# Replacements in a minibinder against CoA pyrophosphatase

A leucine on one of the target's loops sits in a cradle of mostly aromatic side chains from the second and third helices of a 94-residue minibinder. The target is CoA pyrophosphatase from an Actinomycetota bacterium. Every structure and outcome here is computed, and no binding has been measured.

Target sequence: MTWRSTGELLVPADSLPTWVQPVAQFASSTHVSQLTRFVPTTGAGRHAAVLILLGEGPEVVLVQRAGGDALHSGQPAFPGGVVELSDTDSVDAALRETYEEIGVAQDEVTPFALLPDLLIPVSDFVVSPVLALWRAPHEVSATDLNEISSVHRIPIRDLAAAGNRCSVRHPSGFVSPGFEVSSMLVWGFTAGILNGLLREAGWEEPWDSERVITLSG

Starting binder, the first running best: SKEFLEEILEIIEEMLEEDNFDKLYEIYEILKENKDDDDDEEVRELVFEFLYFFDYEYDPIMSILSKMSEEEKKEVMREILRNMKERIEEVLSR

Folding the sequences together gives this model.
Amino acid sequence: MTWRSTGELLVPADSLPTWVQPVAQFASSTHVSQLTRFVPTTGAGRHAAVLILLGEGPEVVLVQRAGGDALHSGQPAFPGGVVELSDTDSVDAALRETYEEIGVAQDEVTPFALLPDLLIPVSDFVVSPVLALWRAPHEVSATDLNEISSVHRIPIRDLAAAGNRCSVRHPSGFVSPGFEVSSMLVWGFTAGILNGLLREAGWEEPWDSERVITLSG
Amino acid sequence: SKEFLEEILEIIEEMLEEDNFDKLYEIYEILKENKDDDDDEEVRELVFEFLYFFDYEYDPIMSILSKMSEEEKKEVMREILRNMKERIEEVLSR
């Protein structure tokens, strides 16, 4: 299997709304080493895809998954799931999973770029983040509350607001971005992508990186 | 000292034999207790890589798994444990 180490545009940049174009430029020039410390060599792994669904506002869609365990409590994530044999590619998988999870139809969505594939070495998963434009955002809800407890359309201005930004300190000593929005704490992989997106799209505002939330488990 | 790695291997082998993955959090606790500086660079790097997985990457995996069948979830967990075992055995063999 060949992993995508640099992002890719799926549509001409000039076909996108002006507010989207910095995001598309970021995606098309981003190398995987800018997103994760683990750079794959080659190999087979399980494939998953997530949809970074952006609407005018701008806003982004996150889901809070139902359930939890001793290691996590179902933190917010992008819609997505495993790439199935019936999917033609990771874009198709991301669109299918989003429809299944929150009911947004594929014809409402314009996929426009791919971020680099992200390797999770311990699990041998490869995650393909798909950037997409939601042409006419509307209210949505979880299709199955046993899988998704809530769906959130989050204004980018709320993610950027200084009072909502924090650093998350992990037991390993690793410090990563965090967002307190809609009574949720967004951290980990999802927050890392959002942090990069804010910075590269020119949406980031000054914030206090010394405001730390410690995750104790 | 590398004794905690042998303890982790024992827990992994038990989980794989019993097809029951409830003890994954015990591995995390052992890793946290042993994250302090060690003379062996390979051990420190291994512990960091595993803690990074639990701290940062675990949630995306659980999100992905939520829609898989129970057997598919177990197969993923077995793959995770086998990968961890291989990495630990590599470090212990040196």

## Ile64 to Leu, Asn83 to Gly

The binder's Ile64, in helix 3, touches target Ala48, Val82 and Phe125, while Asn83, in helix 4, hydrogen-bonds to the target's Val122 backbone. The replacements are predicted to be harmless and are not kept. Leucine meets target Ala48 and Gly81, and glycine makes no lasting contact, suggesting the hydrogen bond is dispensable.

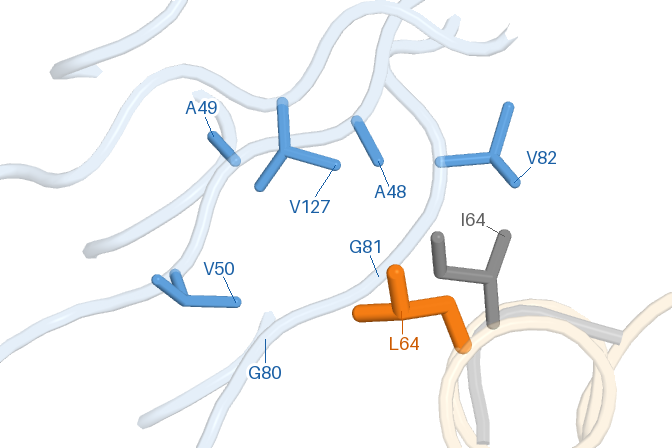
Ile64 to Leu near target Ala48, Gly81 and Val82, with the old side chain gray, the new orange and the target blue. These views use one predicted model apiece and draw its polar contacts as dashes; the text goes by what most predictions agree on, which may be fewer bonds.

## Phe50 to Tyr, Lys67 to Asn

Phe50, in helix 3, grazes target Val122, and loop residue Lys67 forms salt bridges with target Glu97, Glu100 and Glu101. The predicted effect is neutral, so the running best stands. Tyrosine rests against Val122 and asparagine hydrogen-bonds to Glu97 and Glu101, perhaps offsetting the lost charge.

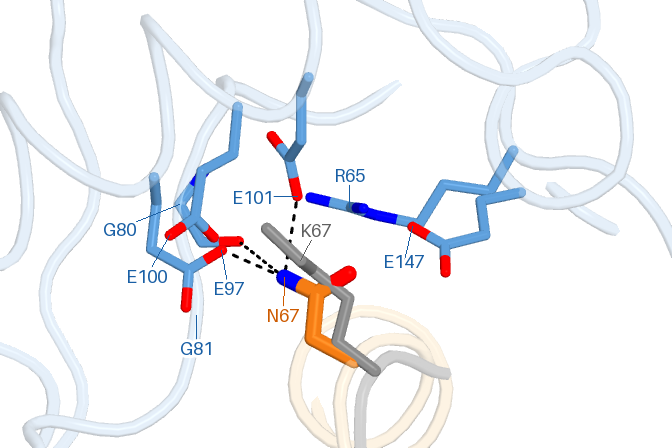
Lys67 to Asn beside target Glu97, Glu100 and Glu101.

## Tyr56 to Ile, Met68 to Lys

Tyr56, in helix 3, touches target Phe174, Ser176 and Phe189 and hydrogen-bonds to the Gly188 backbone. Loop residue Met68 touches target Val82. This variant is predicted to stabilize the complex and becomes the running best. Isoleucine fits against target His170, Phe174 and Gly188, while lysine keeps Val82 and adds a salt bridge to target Glu84. Either the compact side chain or the charge pair could be responsible.

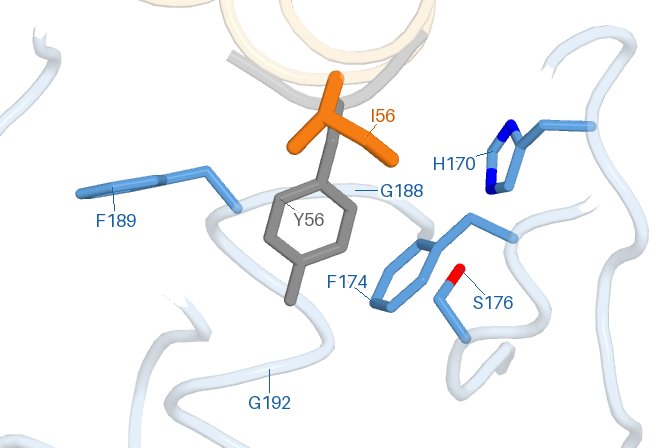
Tyr56 to Ile among target His170, Phe174 and Gly188.

## Lys68 to His, Glu79 to Trp

Lys68 pairs with target Glu84, and Glu79, in helix 4, with target Arg46. The result is a predicted loss, and the variant is dropped. Histidine retains only target Val82, and tryptophan meets target Ser123 and Asp124. Both salt bridges vanish, though their cost cannot be separated from that of tryptophan's bulk.

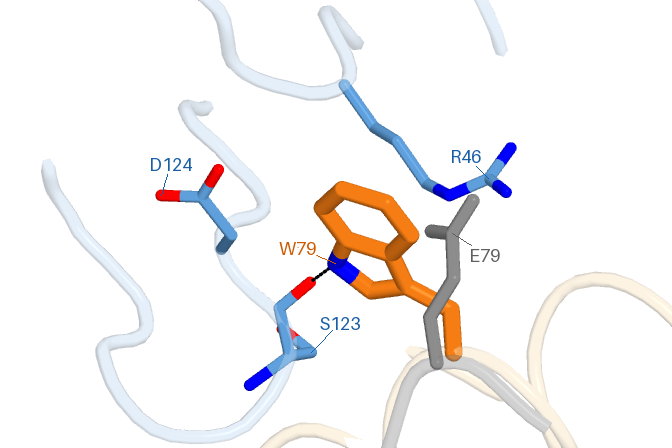
Glu79 to Trp near target Arg46, Ser123 and Asp124.

## Tyr58 to Trp, Glu75 to Phe

Tyr58, in helix 3, hydrogen-bonds to target Asp69 and touches the cradled Leu71. Glu75, in helix 4, hardly reaches target Arg46. Predicted binding holds level, and neither replacement is retained. Tryptophan preserves those contacts and adds target His72, and phenylalanine leans on Arg46. Binder Leu24 leaves Leu71, possibly offsetting these additions.

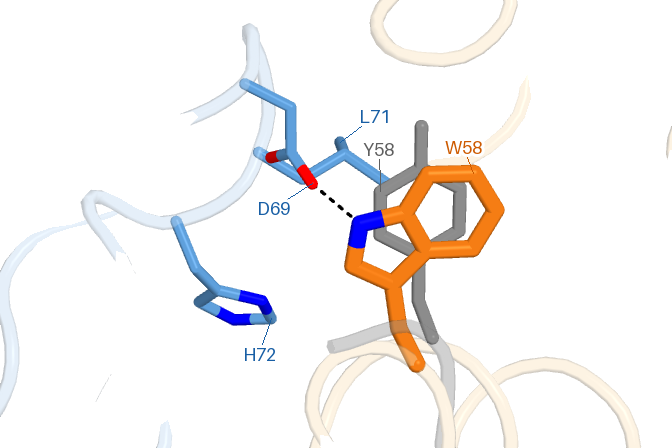
Tyr58 to Trp beside target Asp69, Leu71 and His72.

## Glu57 to Asn, Asp59 to Glu

In helix 3, Glu57 touches target Ile120, and Asp59 hydrogen-bonds to target His72 and the Gln75 backbone. With no predicted gain or loss, the running best stays. Asparagine still meets Ile120, while glutamate touches only target Gly74, so aspartate's hydrogen bonds seem inessential.

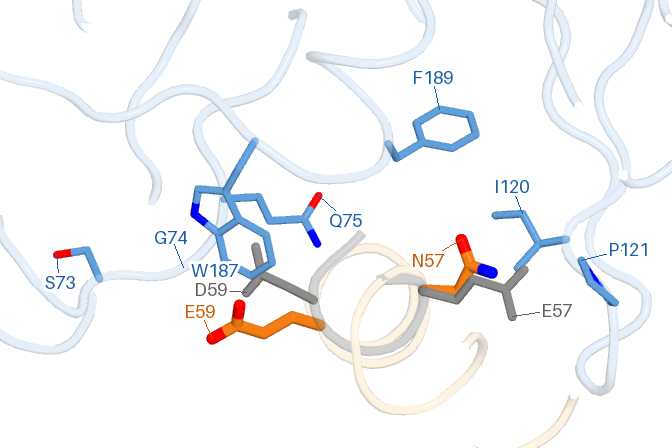
Glu57 to Asn and Asp59 to Glu near target Gly74, Gln75 and Ile120.

## Ile61 to Trp, Ile64 to Ser

Ile61, in helix 3, lies against target Ile120, Ser123 and Phe125, and Ile64 against target Ala48, Gly81, Val82 and Phe125. The pair is predicted to destabilize the complex severely and is discarded. Tryptophan loses Ile120, while serine keeps only Phe125 and hydrogen-bonds to target Arg46. Poorer coverage of this nonpolar surface, from either replacement, is the likely cause.

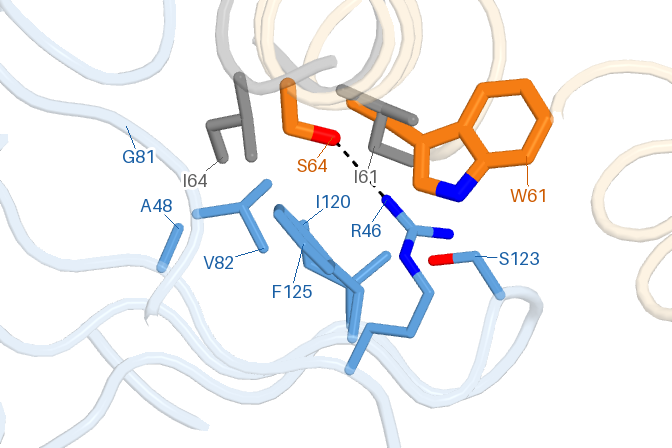
Ile61 to Trp and Ile64 to Ser near target Arg46, Ile120 and Phe125.

## Asp55 to Glu, Ile64 to Ala

Asp55, in helix 3, touches target His170 and hydrogen-bonds to Ser172, while Ile64 covers the patch around target Ala48. These replacements are predicted to improve binding, and both carry forward. Glutamate keeps the Ser172 bonds and reaches target Phe174, whereas alanine touches only target Gly81. The longer acid may seat the helix better, as binder Ile56 now meets target Phe189, but neither replacement is tested alone.

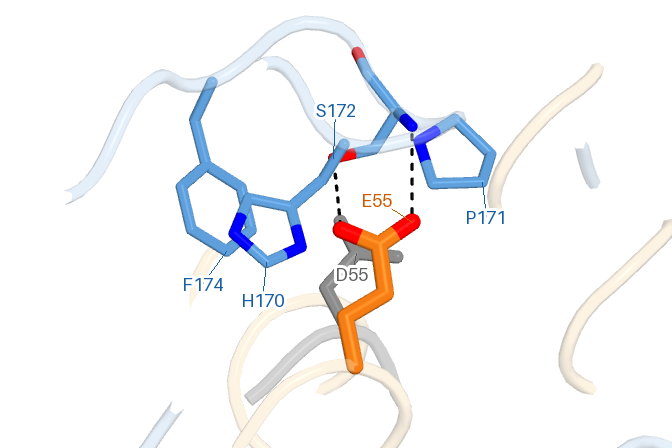
Asp55 to Glu beside target His170, Ser172 and Phe174.

## Lys32 to Leu, Pro60 to Phe, Ala64 to Leu

Lys32, in helix 2, touches target Pro171. In helix 3, Pro60 meets target Gln75 and Phe189, and Ala64 meets target Gly81. The predicted effect is positive, giving a new running best. Phenylalanine nestles among target Val50, Ile120, Val127 and Phe189, Leu64 adds target Ala48 and Phe125, and Leu32 adds target Ser172. Greater hydrophobic burial and removal of a helix-straining proline are plausible reasons, though the contributions cannot be separated.

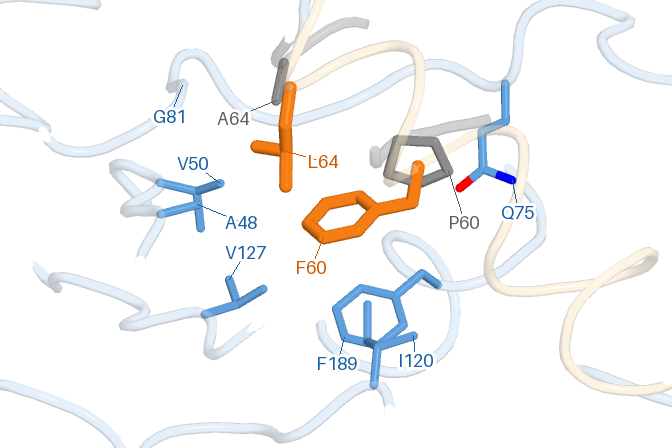
Pro60 to Phe and Ala64 to Leu among target Ala48, Val50, Val127 and Phe189.

## Glu57 to Leu, Glu79 to His

Glu57 touches target Ile120, and Glu79 pairs with target Arg46. The variant is predicted to be harmless but is not adopted. Leucine adds target Pro121, and histidine hydrogen-bonds to target Asp124, which may compensate for the lost salt bridge.

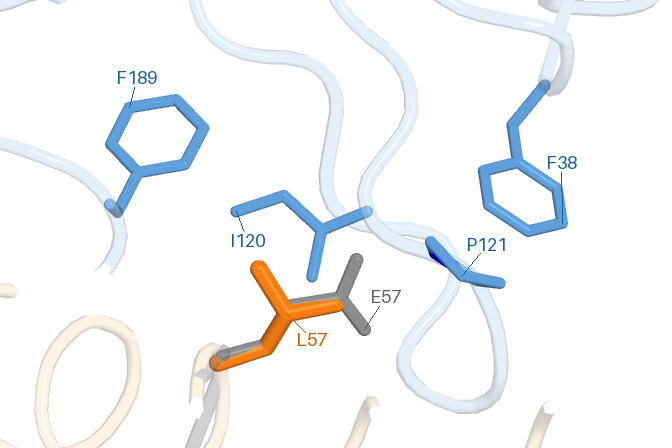
Glu57 to Leu beside target Ile120 and Pro121.

## Lys67 to Arg, Glu79 to His

Lys67 pairs with target Glu97 and Glu100, close to the like-charged Arg96, and Glu79 with target Arg46. Predicted binding is about the same, leaving the running best in place. Arginine adds a salt bridge to target Glu147, and histidine again trades Arg46 for target Asp124. These polar contacts appear interchangeable.

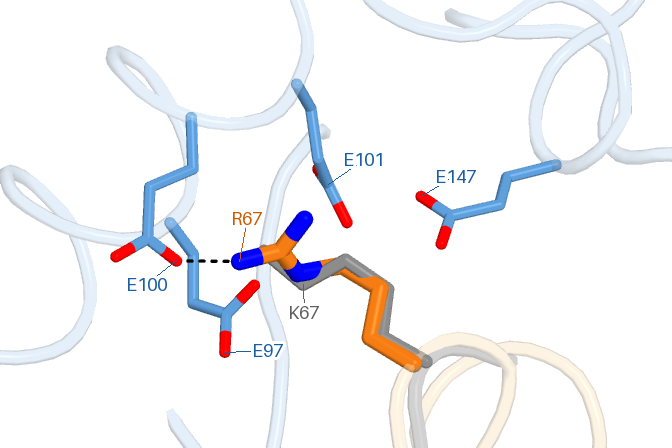
Lys67 to Arg among target Glu97, Glu100 and Glu147.

## Tyr58 to Leu, Asp59 to His, Leu64 to Asp

Tyr58 and Asp59 hydrogen-bond to target Asp69 and His72 respectively, and Leu64 touches target Ala48, Gly81 and Phe125. The combination is predicted to impair binding and is set aside. Both bonds disappear, Leu58 only skims target Leu71, and Asp64 gives up Ala48 and Phe125 while pairing with target Arg65. A looser hold on the loop, or charge on a nonpolar patch, could explain it.

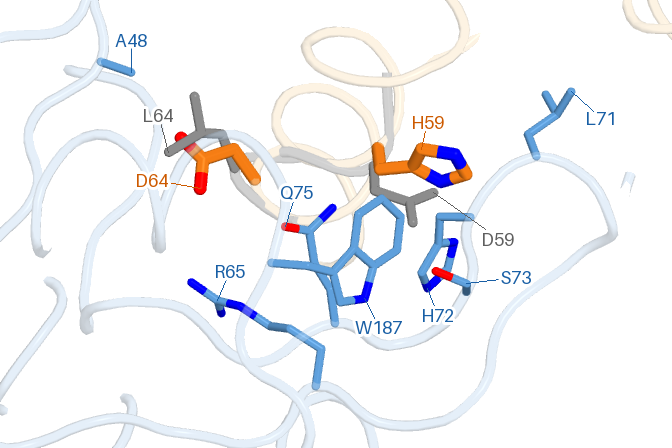
Asp59 to His and Leu64 to Asp near target Ala48, Arg65 and His72.

## Phe53 to Val, Leu64 to Glu

Phe53, in helix 3, covers target Ile120 and Val122, and Leu64 occupies the patch by target Ala48. A predicted loss follows, so neither replacement stays. Valine loses Ile120, while glutamate bonds to target Arg65 and the Gly81 backbone. The new polar bonds apparently fail to repay the lost hydrophobic contact.

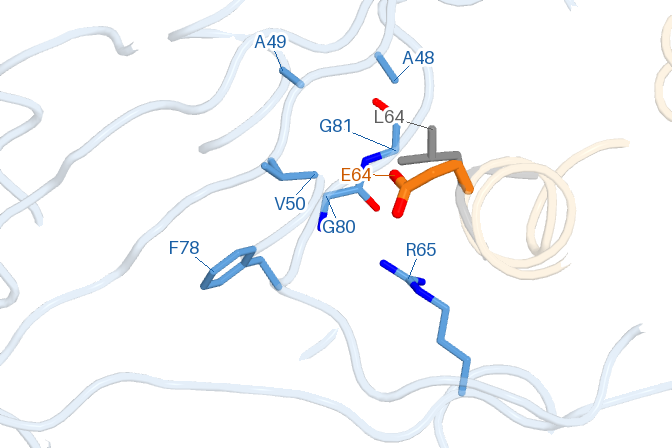
Leu64 to Glu near target Ala48, Arg65 and Gly81.

## Ser63 to Gln, Ser66 to Trp

Late in helix 3, the Ser63 backbone hydrogen-bonds to target Arg65, which Ser66 just brushes. The predicted effect is neutral, and the serines remain. Glutamine bonds to target Arg65 and Gln75, and tryptophan to target Ala66 and Glu147. Losses elsewhere, including binder Tyr58's bond to target Asp69, may cancel the benefit.

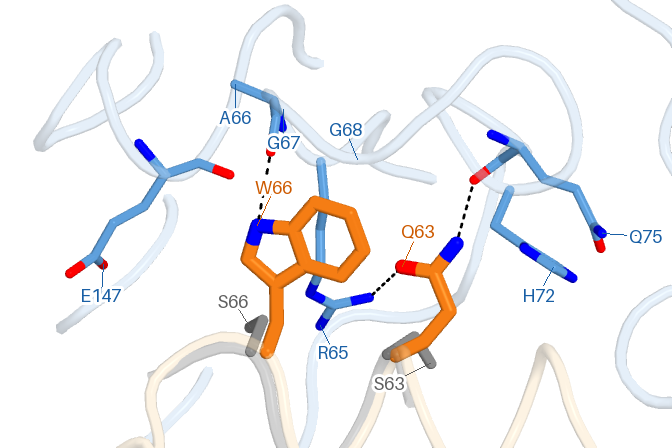
Ser63 to Gln and Ser66 to Trp near target Arg65, Gln75 and Glu147.

## Asp59 to Leu, Asn83 to His

Asp59 hydrogen-bonds to target His72 and Ser73, and Asn83 to target Val122 and Asp124. The prediction scarcely moves, and the running best holds. Leucine touches target His72, Gln75 and Trp187 without hydrogen bonds, and histidine keeps the Val122 bond. Binder position 59 seems not to need a charge.

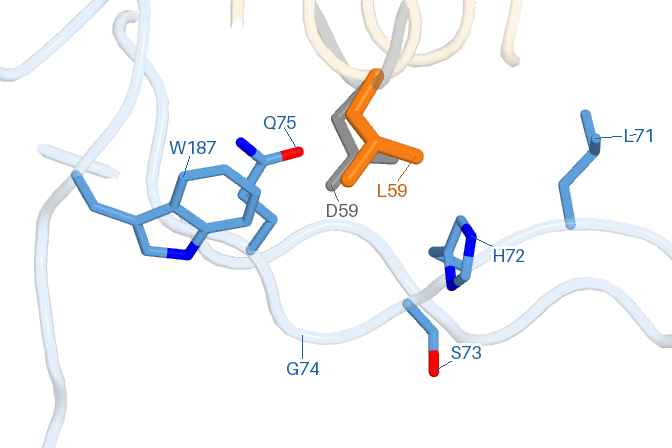
Asp59 to Leu beside target His72, Gln75 and Trp187.

## Glu55 to Tyr, Glu57 to Met

Glu55 hydrogen-bonds to the side chain and backbone of target Ser172, and Glu57 touches target Ile120. This variant is predicted to be very harmful and is rejected. Tyrosine abandons Ser172 and lies against target His170, Pro171, Trp187 and Leu215, while methionine adds target Phe189. Since position 57 tolerates asparagine and leucine, the lost Ser172 bonds are the likelier cause.

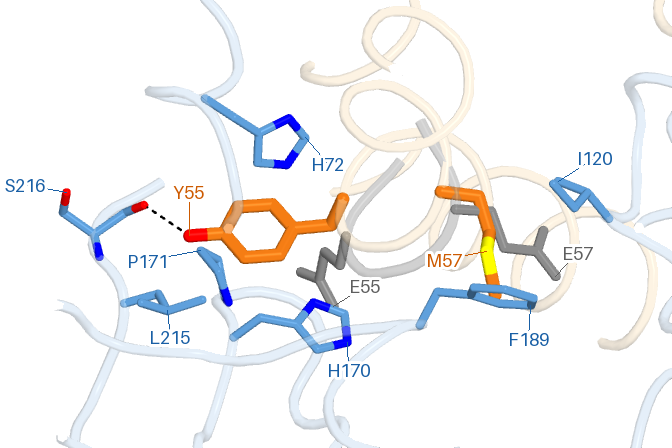
Glu55 to Tyr and Glu57 to Met near target Ile120, His170 and Leu215.

## The overall best

The best design carries Lys32 to Leu, Asp55 to Glu, Tyr56 to Ile, Pro60 to Phe, Ile64 to Leu and Met68 to Lys. It is predicted to bind far better than the start, with a confidently modelled interface.

Final sequence: SKEFLEEILEIIEEMLEEDNFDKLYEIYEILLENKDDDDDEEVRELVFEFLYFFEIEYDFIMSLLSKKSEEEKKEVMREILRNMKERIEEVLSR

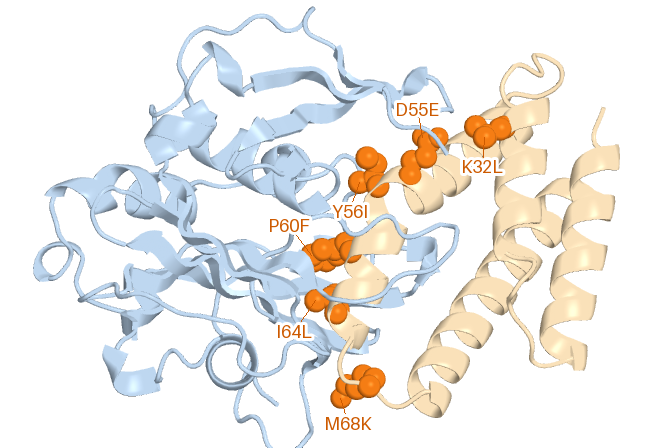
The final complex, with the target pale blue, the binder pale orange and the replaced side chains as orange spheres.

## What this target wants

The predictions favor a hydrophobic face on binder helix 3: Phe53, Phe60 and Ile61 around target Ile120, Ile56 against target Phe174, and an aliphatic residue at 64 near target Gly81. They also favor an acid at 55 bonded to target Ser172, an aromatic at 58 beside target Leu71, and lysine at 68 facing target Glu84. All of this is inferred from combined replacements.

Binder positions 57, 59, 67 and 83 tolerate varied side chains. The predictions disfavor variants that put serine or an acid at 64, or a bulky aromatic at 55 or 61, even when new hydrogen bonds or salt bridges form.